# A nanobody against a bacterial peptidase A2 domain

The target is a bacterial peptidase A2 domain-containing protein: MKISVPFKKLGPDDIQRPWLPVTIINPHAGKKIKILGLIDTGADECALPSYYASILGHSLKSGFKKVINTGNGRTIAYSHTVKIIVGNFVIQKTLIDFMPKLSVPLLGMKSFLANFVLTIDYRRQILTLRK

The starting nanobody, numbered sequentially: QVQLQESGGGLVQAGGSLRLSCAASRSVYSFNLMNWYRQPPGMQRELVATIPKFATPNYADSVKGRFTISRDRARNTVYLQMNSLKPEDTGVYYCNAEWSRFMSDNKKNYWGQGTQVTVSS

Co-folded model of the target and the binder:
């Protein structure tokens, strides 16, 4: 499996960034959402703004509560099981973090990026995932 | 500080269409989430459609396939296209926006005044 996407600029005052379209699925409720996630090799887990939990049919606080260290101190996350689809590749039953204070979807290491050879070509502004 | 102004409501017969607009007093690029809610007569306000900044739109089951939320970044406006209207779609429709920094305790919610939609049988 190989996926290449160009960087995207999501507003007139923004820069080109490695956004990746993925589908997030609640395997229990069957609800899903297609998102643009920012590639973040500095994040241990994928993390979504907490309002995505209700869209997916998760009760936010019924997830596994944990404390995450950030650059601004400690914050709370609630982990829920999801399925992640990127292109034709499926990541079954993985935990991702839903975070009340976060406003940007992040694609992190353990739940997502560690499945791939990641190439970020800043000169060509191309993001590539390879299995 | 942020003002949201709905327009486009009115009286329409069942099966008809309306397009609601929500004009914002500042850049809609800064909002993380924009929503349409409705309040049917004598009932609680309910979420109808949502458009997250970084995701595809999502809809209440009762309106899926009939309503479409969209955003015009140039006009700082959010639309709700309502097709195949039913009498049970009657209510006051509210625009709502949420804003916060990348990582913040300070989430702000903004509400419009509402626009009446009446669907006659």
């Amino acid at each position: 499996m190989k996926i290449s996407v160009p960087f995207k600029k999501l507003g007139p005052d923004d820069i080109q960034r490695p956004w990746l379209p993925v589908t997030i699925i609640n395997p229990h409720a069957g609800k899903k959402i297609k998102i643009l996630g920012l590639i973040d090799t500095g994040a241990d887990e994928c993390a979504l703004p907490s309002y995505y939990a209700s869209i997916l049919g998760h009760s936010l606080k019924s997830g596994f509560k944990k404390v995450i260290n950030t650059g601004n101190g400690r914050t709370i996350a609630y982990s829920h099981t999801v399925k992640i689809i990127v292109g034709n590749f499926v990541i079954q039953k993985t935990l991702i973090d839903f975070m009340p204070k976060l406003s940007v979807p992040l694609l992190g290491m353990k739940s997502f990026l560690a499945n791939f050879v990641l190439t970020i070509d800043y000169r060509r502004q191309i993001l590539t995932l390879r299995k | 500080q942020v003002q949201l102004q709905e327009s486009g409501g009115g009286l329409v017969q069942a099966g008809g269409s309306l397009r609601l607009s929500c004009a914002a007093s500042r850049s809609v690029y800064s909002f993380n989430l924009m929503n349409w809610y409705r309040q049917p007569p004598g009932m609680q306000r309910e979420l109808v459609a949502t458009i997250p900044k970084f995701a595809t739109p999502n809809y209440a089951d009762s309106v899926k396939g009939r309503f479409t939320i969209s955003r015009d970044r140039a006009r700082n406006t959010v639309y709700l296209q309502m097709n195949s209207l039913k009498p049970e779609d009657t209510g006051v429709y509210y625009c709502n926006a949420e804003w916060s920094r990348f990582m913040s305790d300070n989430k702000k919610n903004y509400w419009g005044q509402g626009t009446q939609v009446t669907v006659s049988s």

All structures and binding effects here are computed predictions, not laboratory measurements.

## Binder positions 103 and 54

Problem: What does L33N+M103Y do to the starting design, our first baseline?

Solution: Predicted binding is much weaker. In the baseline, binder Leu33 rests on target Tyr51, and binder Met103 on target Met99, Lys101 and Leu102. The variant has no reliable pose, so either the polar asparagine or the bulky tyrosine could be responsible.

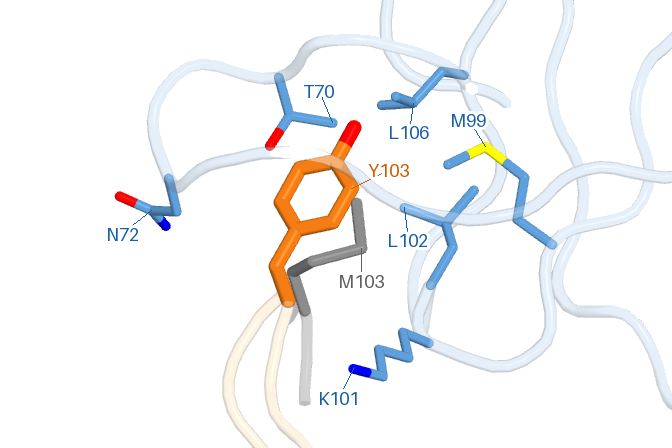
M103Y near target Met99, Lys101 and Leu102, with the old side chain gray, the new one orange and target residues blue. The close-ups each come from a single predicted structure, whose polar contacts are dashed; the description keeps to bonds found in a majority of the models.

Problem: How does Y29V+N58F+M103W fare?

Solution: Predicted affinity is lower. Binder Trp103 reaches target Thr70 but gives up Lys101, while neighbouring Phe102 loses target Leu102. Binder Val29 only grazes the target, and Phe58 meets target Ile55 as asparagine did. A rigid ring may suit position 103 less than flexible methionine.

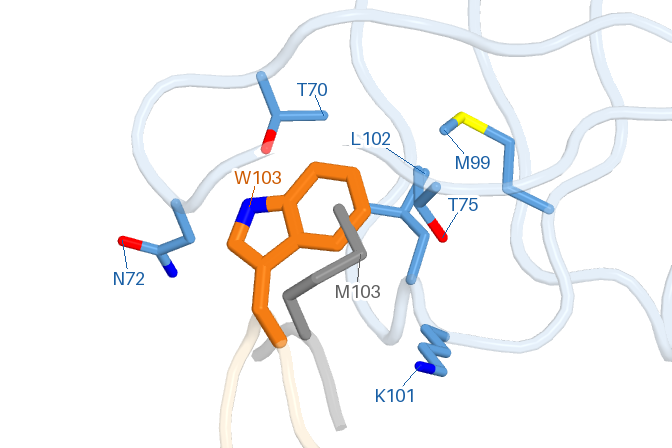
M103W with target Thr70, Met99, Lys101 and Leu102.

Problem: What about F54N+K107D?

Solution: The pair is predicted to diminish binding sharply, and no dependable pose emerges. Binder Phe54 had lain against target Leu10, Trp19, Val104 and Pro105, a nonpolar patch that asparagine would probably cover poorly. Aspartate also cannot replace binder Lys107's hydrogen bond to the target's Pro100 backbone.

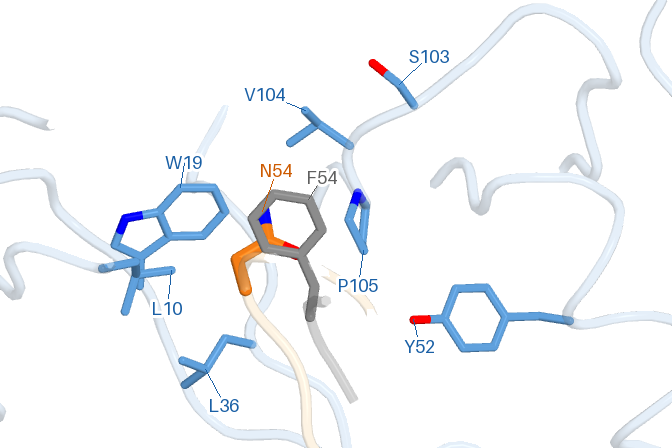
F54N among target Leu10, Trp19, Val104 and Pro105.

Problem: And S27E+F54H?

Solution: This variant is predicted to bind better and becomes the baseline. Binder His54 keeps a flat ring against target Trp19, Val104 and Pro105, and keeps the backbone hydrogen bond to Leu36. Target Leu10 now meets binder Lys53 instead. Binder Glu27 reaches target Pro12, where serine had no steady contact. Either change could explain the gain.

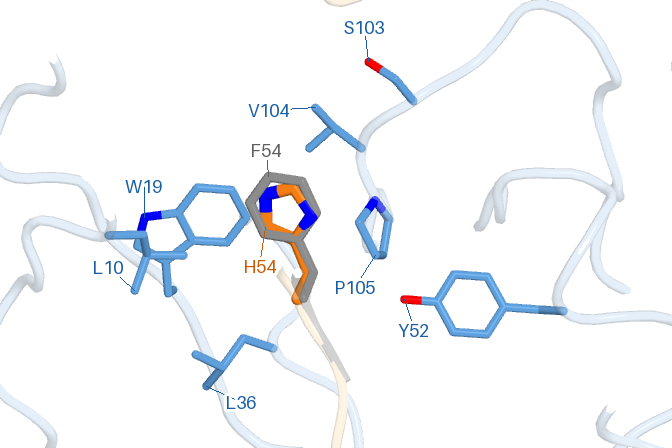
F54H beside target Trp19, Leu36, Val104 and Pro105.

## The CDR2 and CDR3 contact surfaces

Problem: What follows from T50L+F102W?

Solution: Predicted affinity is higher, and both changes carry into the baseline. Binder Leu50 settles against target Ile55, which threonine only brushed. Binder Trp102 trades target Leu102 and Leu106 for Arg17, Trp19 and Leu38, retaining Val104 and its backbone bonds to Ser103. Binder Asn32 also gains a hydrogen bond to target Ser103. Both larger side chains plausibly bury more nonpolar surface.

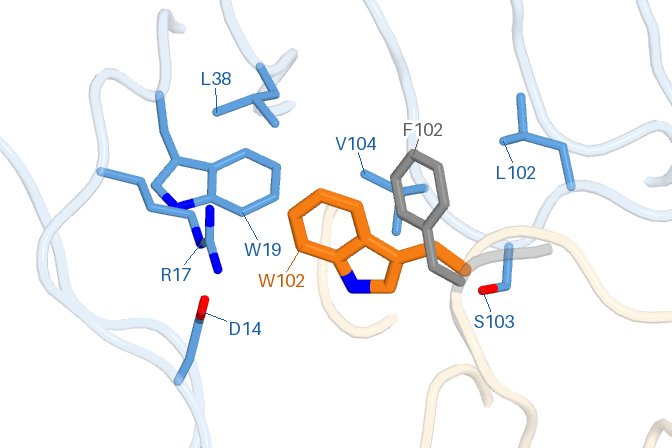
F102W with target Arg17, Trp19, Leu38 and Val104.

Problem: How does L50Y+A55L+T56K compare?

Solution: It underperforms badly in silico, without a trustworthy pose. Binder Ala55 had nestled among target Ile33, Ile35 and Tyr52, where leucine may not fit. Lysine at 56 would put a positive charge beside target Lys34, and tyrosine at 50 adds bulk near target Ile55. Any of these could contribute.

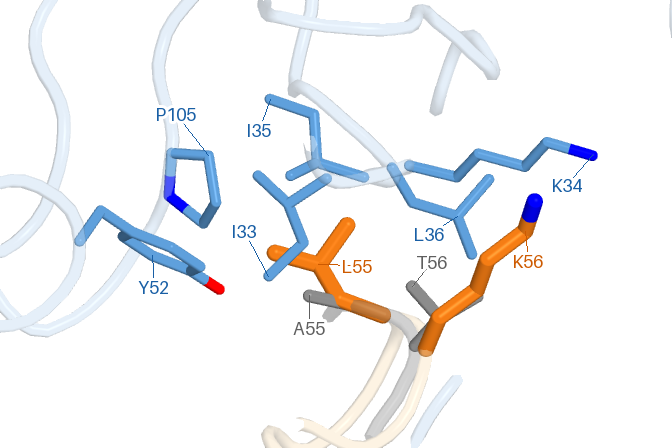
A55L+T56K laid onto the earlier pose, near target Ile33, Lys34, Ile35 and Tyr52.

Problem: Which way does P52L+S104Y go?

Solution: Predicted binding is weaker. Binder Leu52 touches target Tyr51 and Tyr52, as proline did. Binder Tyr104 gains target Thr70, Met99 and Leu102 but loses serine's backbone bond to Lys101, and the hydrogen bonds around target Ser103 rearrange. The added packing may not repay the disturbed backbone pairing.

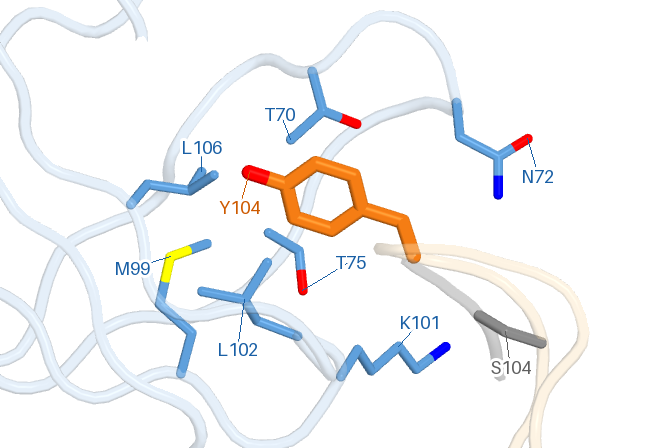
S104Y near target Thr70, Met99, Lys101 and Leu102.

Problem: What happens with L33F+S104K+D105F?

Solution: Predicted affinity is far lower, and the binder cannot be placed with confidence. The changes remove binder Asp105's salt bridge to target Lys101 and put a lysine next to that positive residue. Phenylalanine at binder position 33 may also crowd target Tyr51.

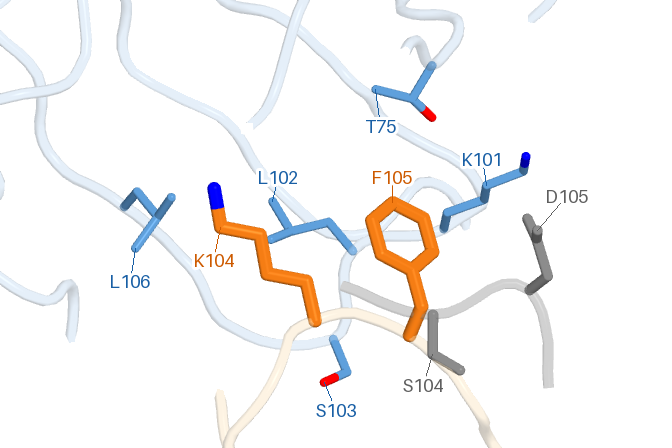
S104K+D105F laid onto the earlier pose, near target Lys101, Leu102 and Ser103.

Problem: What does E27S+H54F+N58S do?

Solution: It is predicted to bind worse. Binder Phe54 takes target Leu10 back from binder Lys53, while positions 27 and 30 both lose target Pro12. Binder Ser58 still touches target Ile55. This supports the Glu27 and His54 pair without separating them, and the change at 58 may also matter.

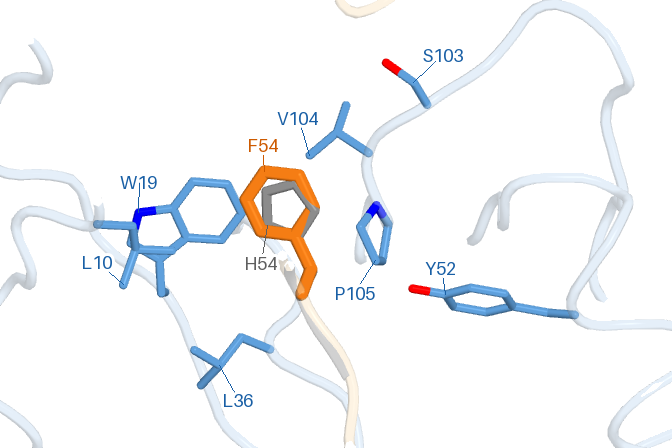
H54F among target Leu10, Trp19, Val104 and Pro105.

Problem: And E27S+A55G+W102R?

Solution: Predicted binding is much weaker. The pose shifts: binder Arg102 holds no steady contact, Gly55 only skims the target, and His54 leaves target Trp19. Binder Ser27 still touches target Pro12. Arginine probably makes a poor substitute for a ring in a largely nonpolar site bordered by target Arg17.

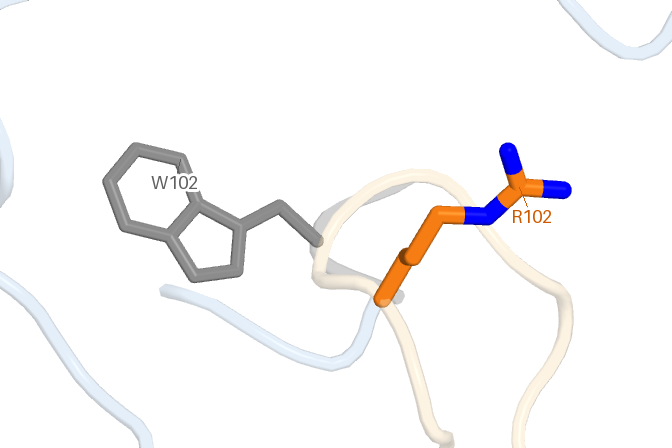
W102R, with the old binder laid onto the new pose and no target residue near enough to draw.

Problem: How does L50M+W102Y+M103E perform?

Solution: It strongly underperforms in silico. Binder Met50 keeps target Ile55, but neither Tyr102 nor Glu103 stays in contact, and binder Asn32 and Arg101 lose their hydrogen bonds to target Ser103. Two adjacent nonpolar side chains have become more polar, which likely loosens CDR3.

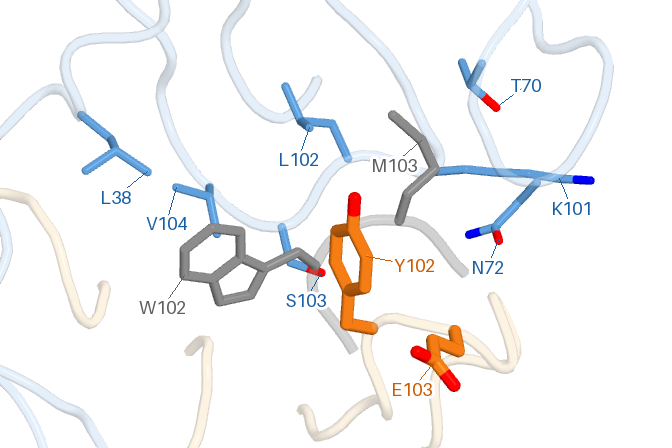
W102Y+M103E near target Leu38, Lys101, Leu102 and Val104.

Problem: What should we expect from A55G+M103I?

Solution: The pair is predicted to diminish binding greatly. Lacking alanine's methyl group, binder Gly55 loses target Ile33 and only brushes Ile35 and Tyr52. Binder Ile103 keeps target Leu102 and reaches Thr70, but misses Met99 and Lys101. Being nonpolar may not be enough here, since isoleucine is branched and has less reach than methionine.

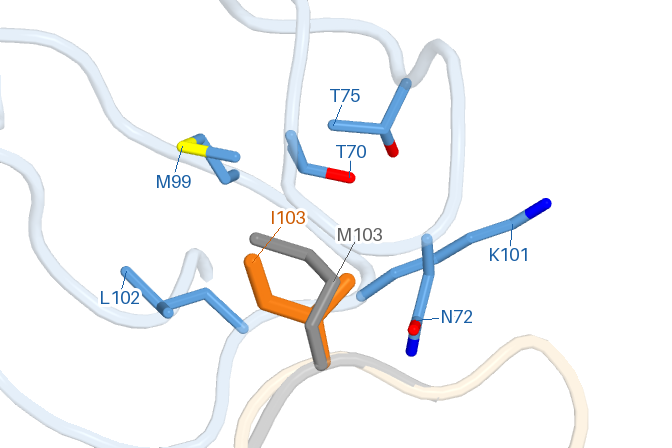
M103I with target Thr70, Met99, Lys101 and Leu102.

Problem: How does the binder respond to L50I+P52H?

Solution: Predicted affinity is much lower. Binder Ile50 loses target Ile55, perhaps because it branches closer to the backbone than leucine. Binder His52 still meets target Tyr51 and Tyr52. Losing proline's rigidity could matter, but the contacts alone do not explain so large a drop.

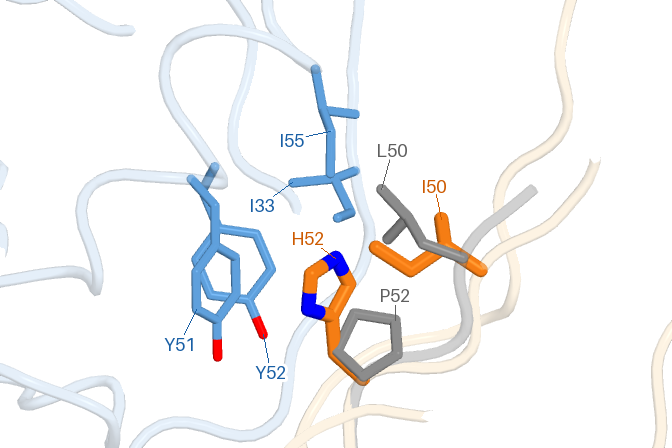
L50I+P52H facing target Tyr51, Tyr52 and Ile55.

## CDR1 and its partner loops

Problem: What is the effect of Y29F+A55R?

Solution: The variant is predicted to bind far worse and has no credible pose. Binder Tyr29 had only grazed target Leu10, Gly11 and Pro12, so losing its hydroxyl seems minor. The likelier cause is a long, charged arginine in alanine's small space beside target Ile35 and Tyr52.

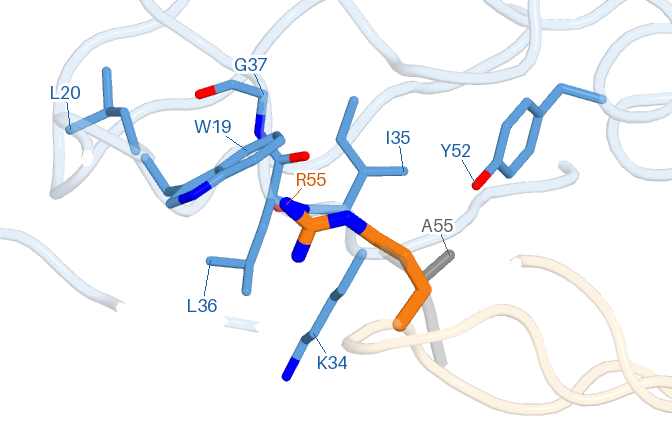
A55R laid onto the earlier pose, near target Lys34, Ile35 and Tyr52.

Problem: How about S30N+S104T?

Solution: Predicted binding is weaker. Binder Asn30 makes only light contact with target Pro12, against which serine packed, and binder Asn32 loses its hydrogen bond to target Ser103. Binder Thr104 preserves the backbone bond to target Lys101, so the visible losses lie in CDR1.

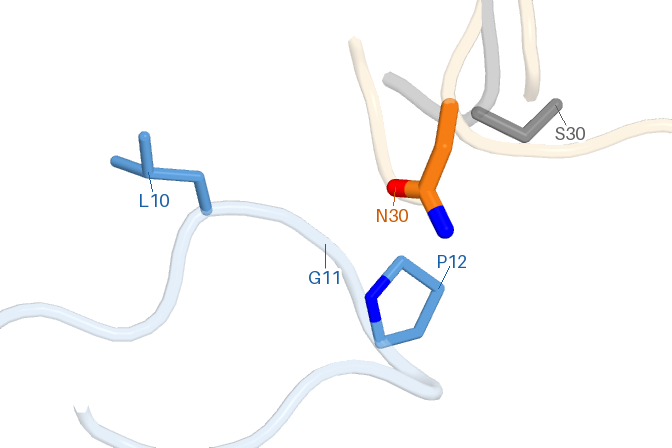
S30N beside target Leu10, Gly11 and Pro12.

Problem: What comes of N32W+K53I?

Solution: This variant underperforms in silico. Binder Trp32 adds target Val104 but forfeits the hydrogen bond to Ser103, while Ile53 keeps target Leu10. The pose moves, taking binder His54 off target Trp19 and breaking binder Thr56's backbone bond to target Lys34. The large ring may be pushing the binder aside.

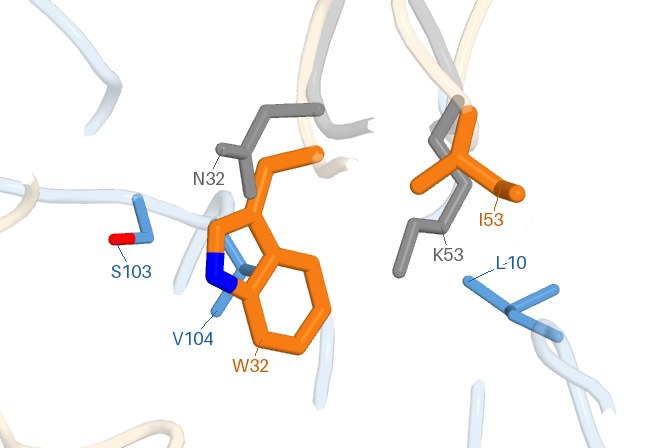
N32W+K53I near target Leu10, Ser103 and Val104.

Problem: How does Y29N+S30V+T56D fare?

Solution: It is predicted to boost binding and becomes the baseline. Binder Asn29 hydrogen-bonds to the target's Leu10 backbone, where tyrosine made only glancing contact. Binder Val30 offers target Pro12 a nonpolar partner. Binder Asp56 keeps the backbone pairing with target Lys34 but loses threonine's other contacts there; its charge may suit that lysine, although no salt bridge appears. No single change can be credited.

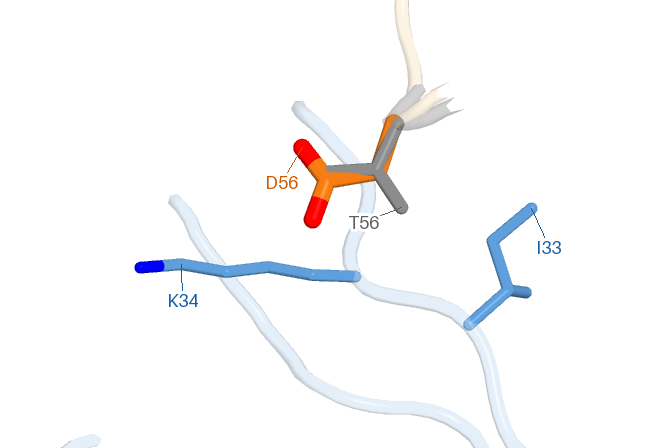
T56D next to target Ile33 and Lys34.

Problem: And V30L+N32T+D105Y?

Solution: Predicted affinity is far lower. Binder Tyr105 spreads over target Thr70, Thr75, Met99, Lys101 and Leu102, but the salt bridge is gone. Binder Leu30 leaves target Pro12, while Thr32 still touches target Ser103. Binder Glu27 comes near the like-charged target Asp13, and Asn29, Asp56 and Arg101 of the binder lose hydrogen bonds. Broader packing apparently cannot offset these losses.

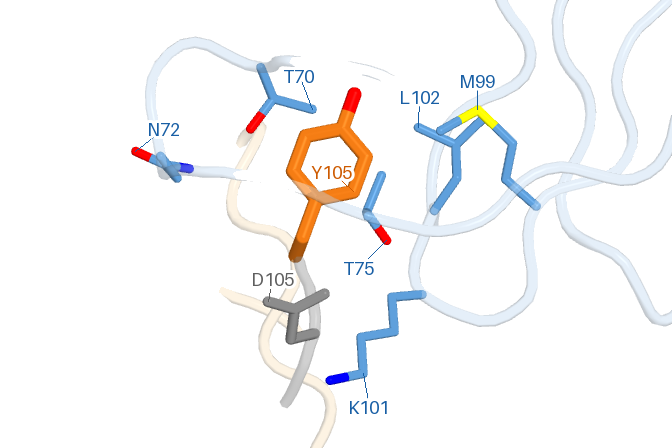
D105Y, with the old binder laid onto the new pose, near target Thr70, Thr75, Met99 and Lys101.

## What this target wants

The best design carries S27E+Y29N+S30V+T50L+F54H+T56D+F102W. It has a confidently modelled interface and is predicted to bind far better than the start.

Its sequence is: QVQLQESGGGLVQAGGSLRLSCAASREVNVFNLMNWYRQPPGMQRELVALIPKHADPNYADSVKGRFTISRDRARNTVYLQMNSLKPEDTGVYYCNAEWSRWMSDNKKNYWGQGTQVTVSS

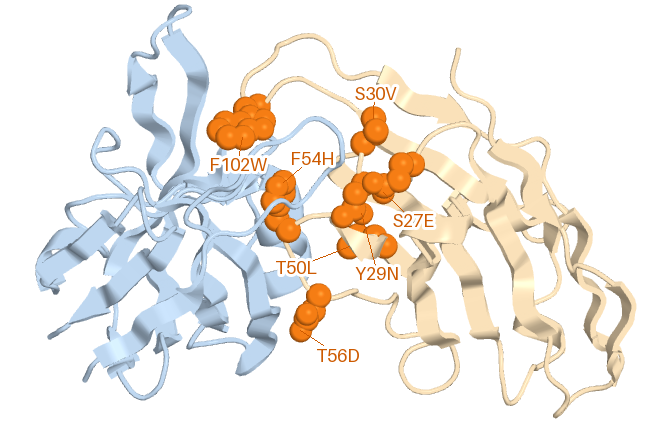
The final complex, with the target pale blue, the binder pale orange and side chains that differ from the start as orange spheres.

Because the changes came in groups, each preference is an inference. In CDR2, the predictions favor leucine at 50 against target Ile55, proline at 52 against Tyr51, and a ring at 54, here histidine, against Trp19, Val104 and Pro105. Position 55 seems to need alanine's small methyl group. Backbone bonds from 54 and 56 pair the loop with target Leu36 and Lys34.

In CDR3, they favor tryptophan at 102 by target Arg17, Leu38 and Val104, flexible methionine at 103, small serine at 104, and aspartate at 105 opposite target Lys101. Backbone bonds to target Lys101 and Ser103 hold this loop.

In CDR1, they favor Glu27 and Val30 against target Pro12, Asn29 bonding to the Leu10 backbone, compact Asn32 by target Ser103, and Leu33 on target Tyr51.

The predictions argue against shrinking or enlarging binder Ala55, putting charge at 102 or 103, and trading backbone pairing or the Asp105 salt bridge for extra bulk.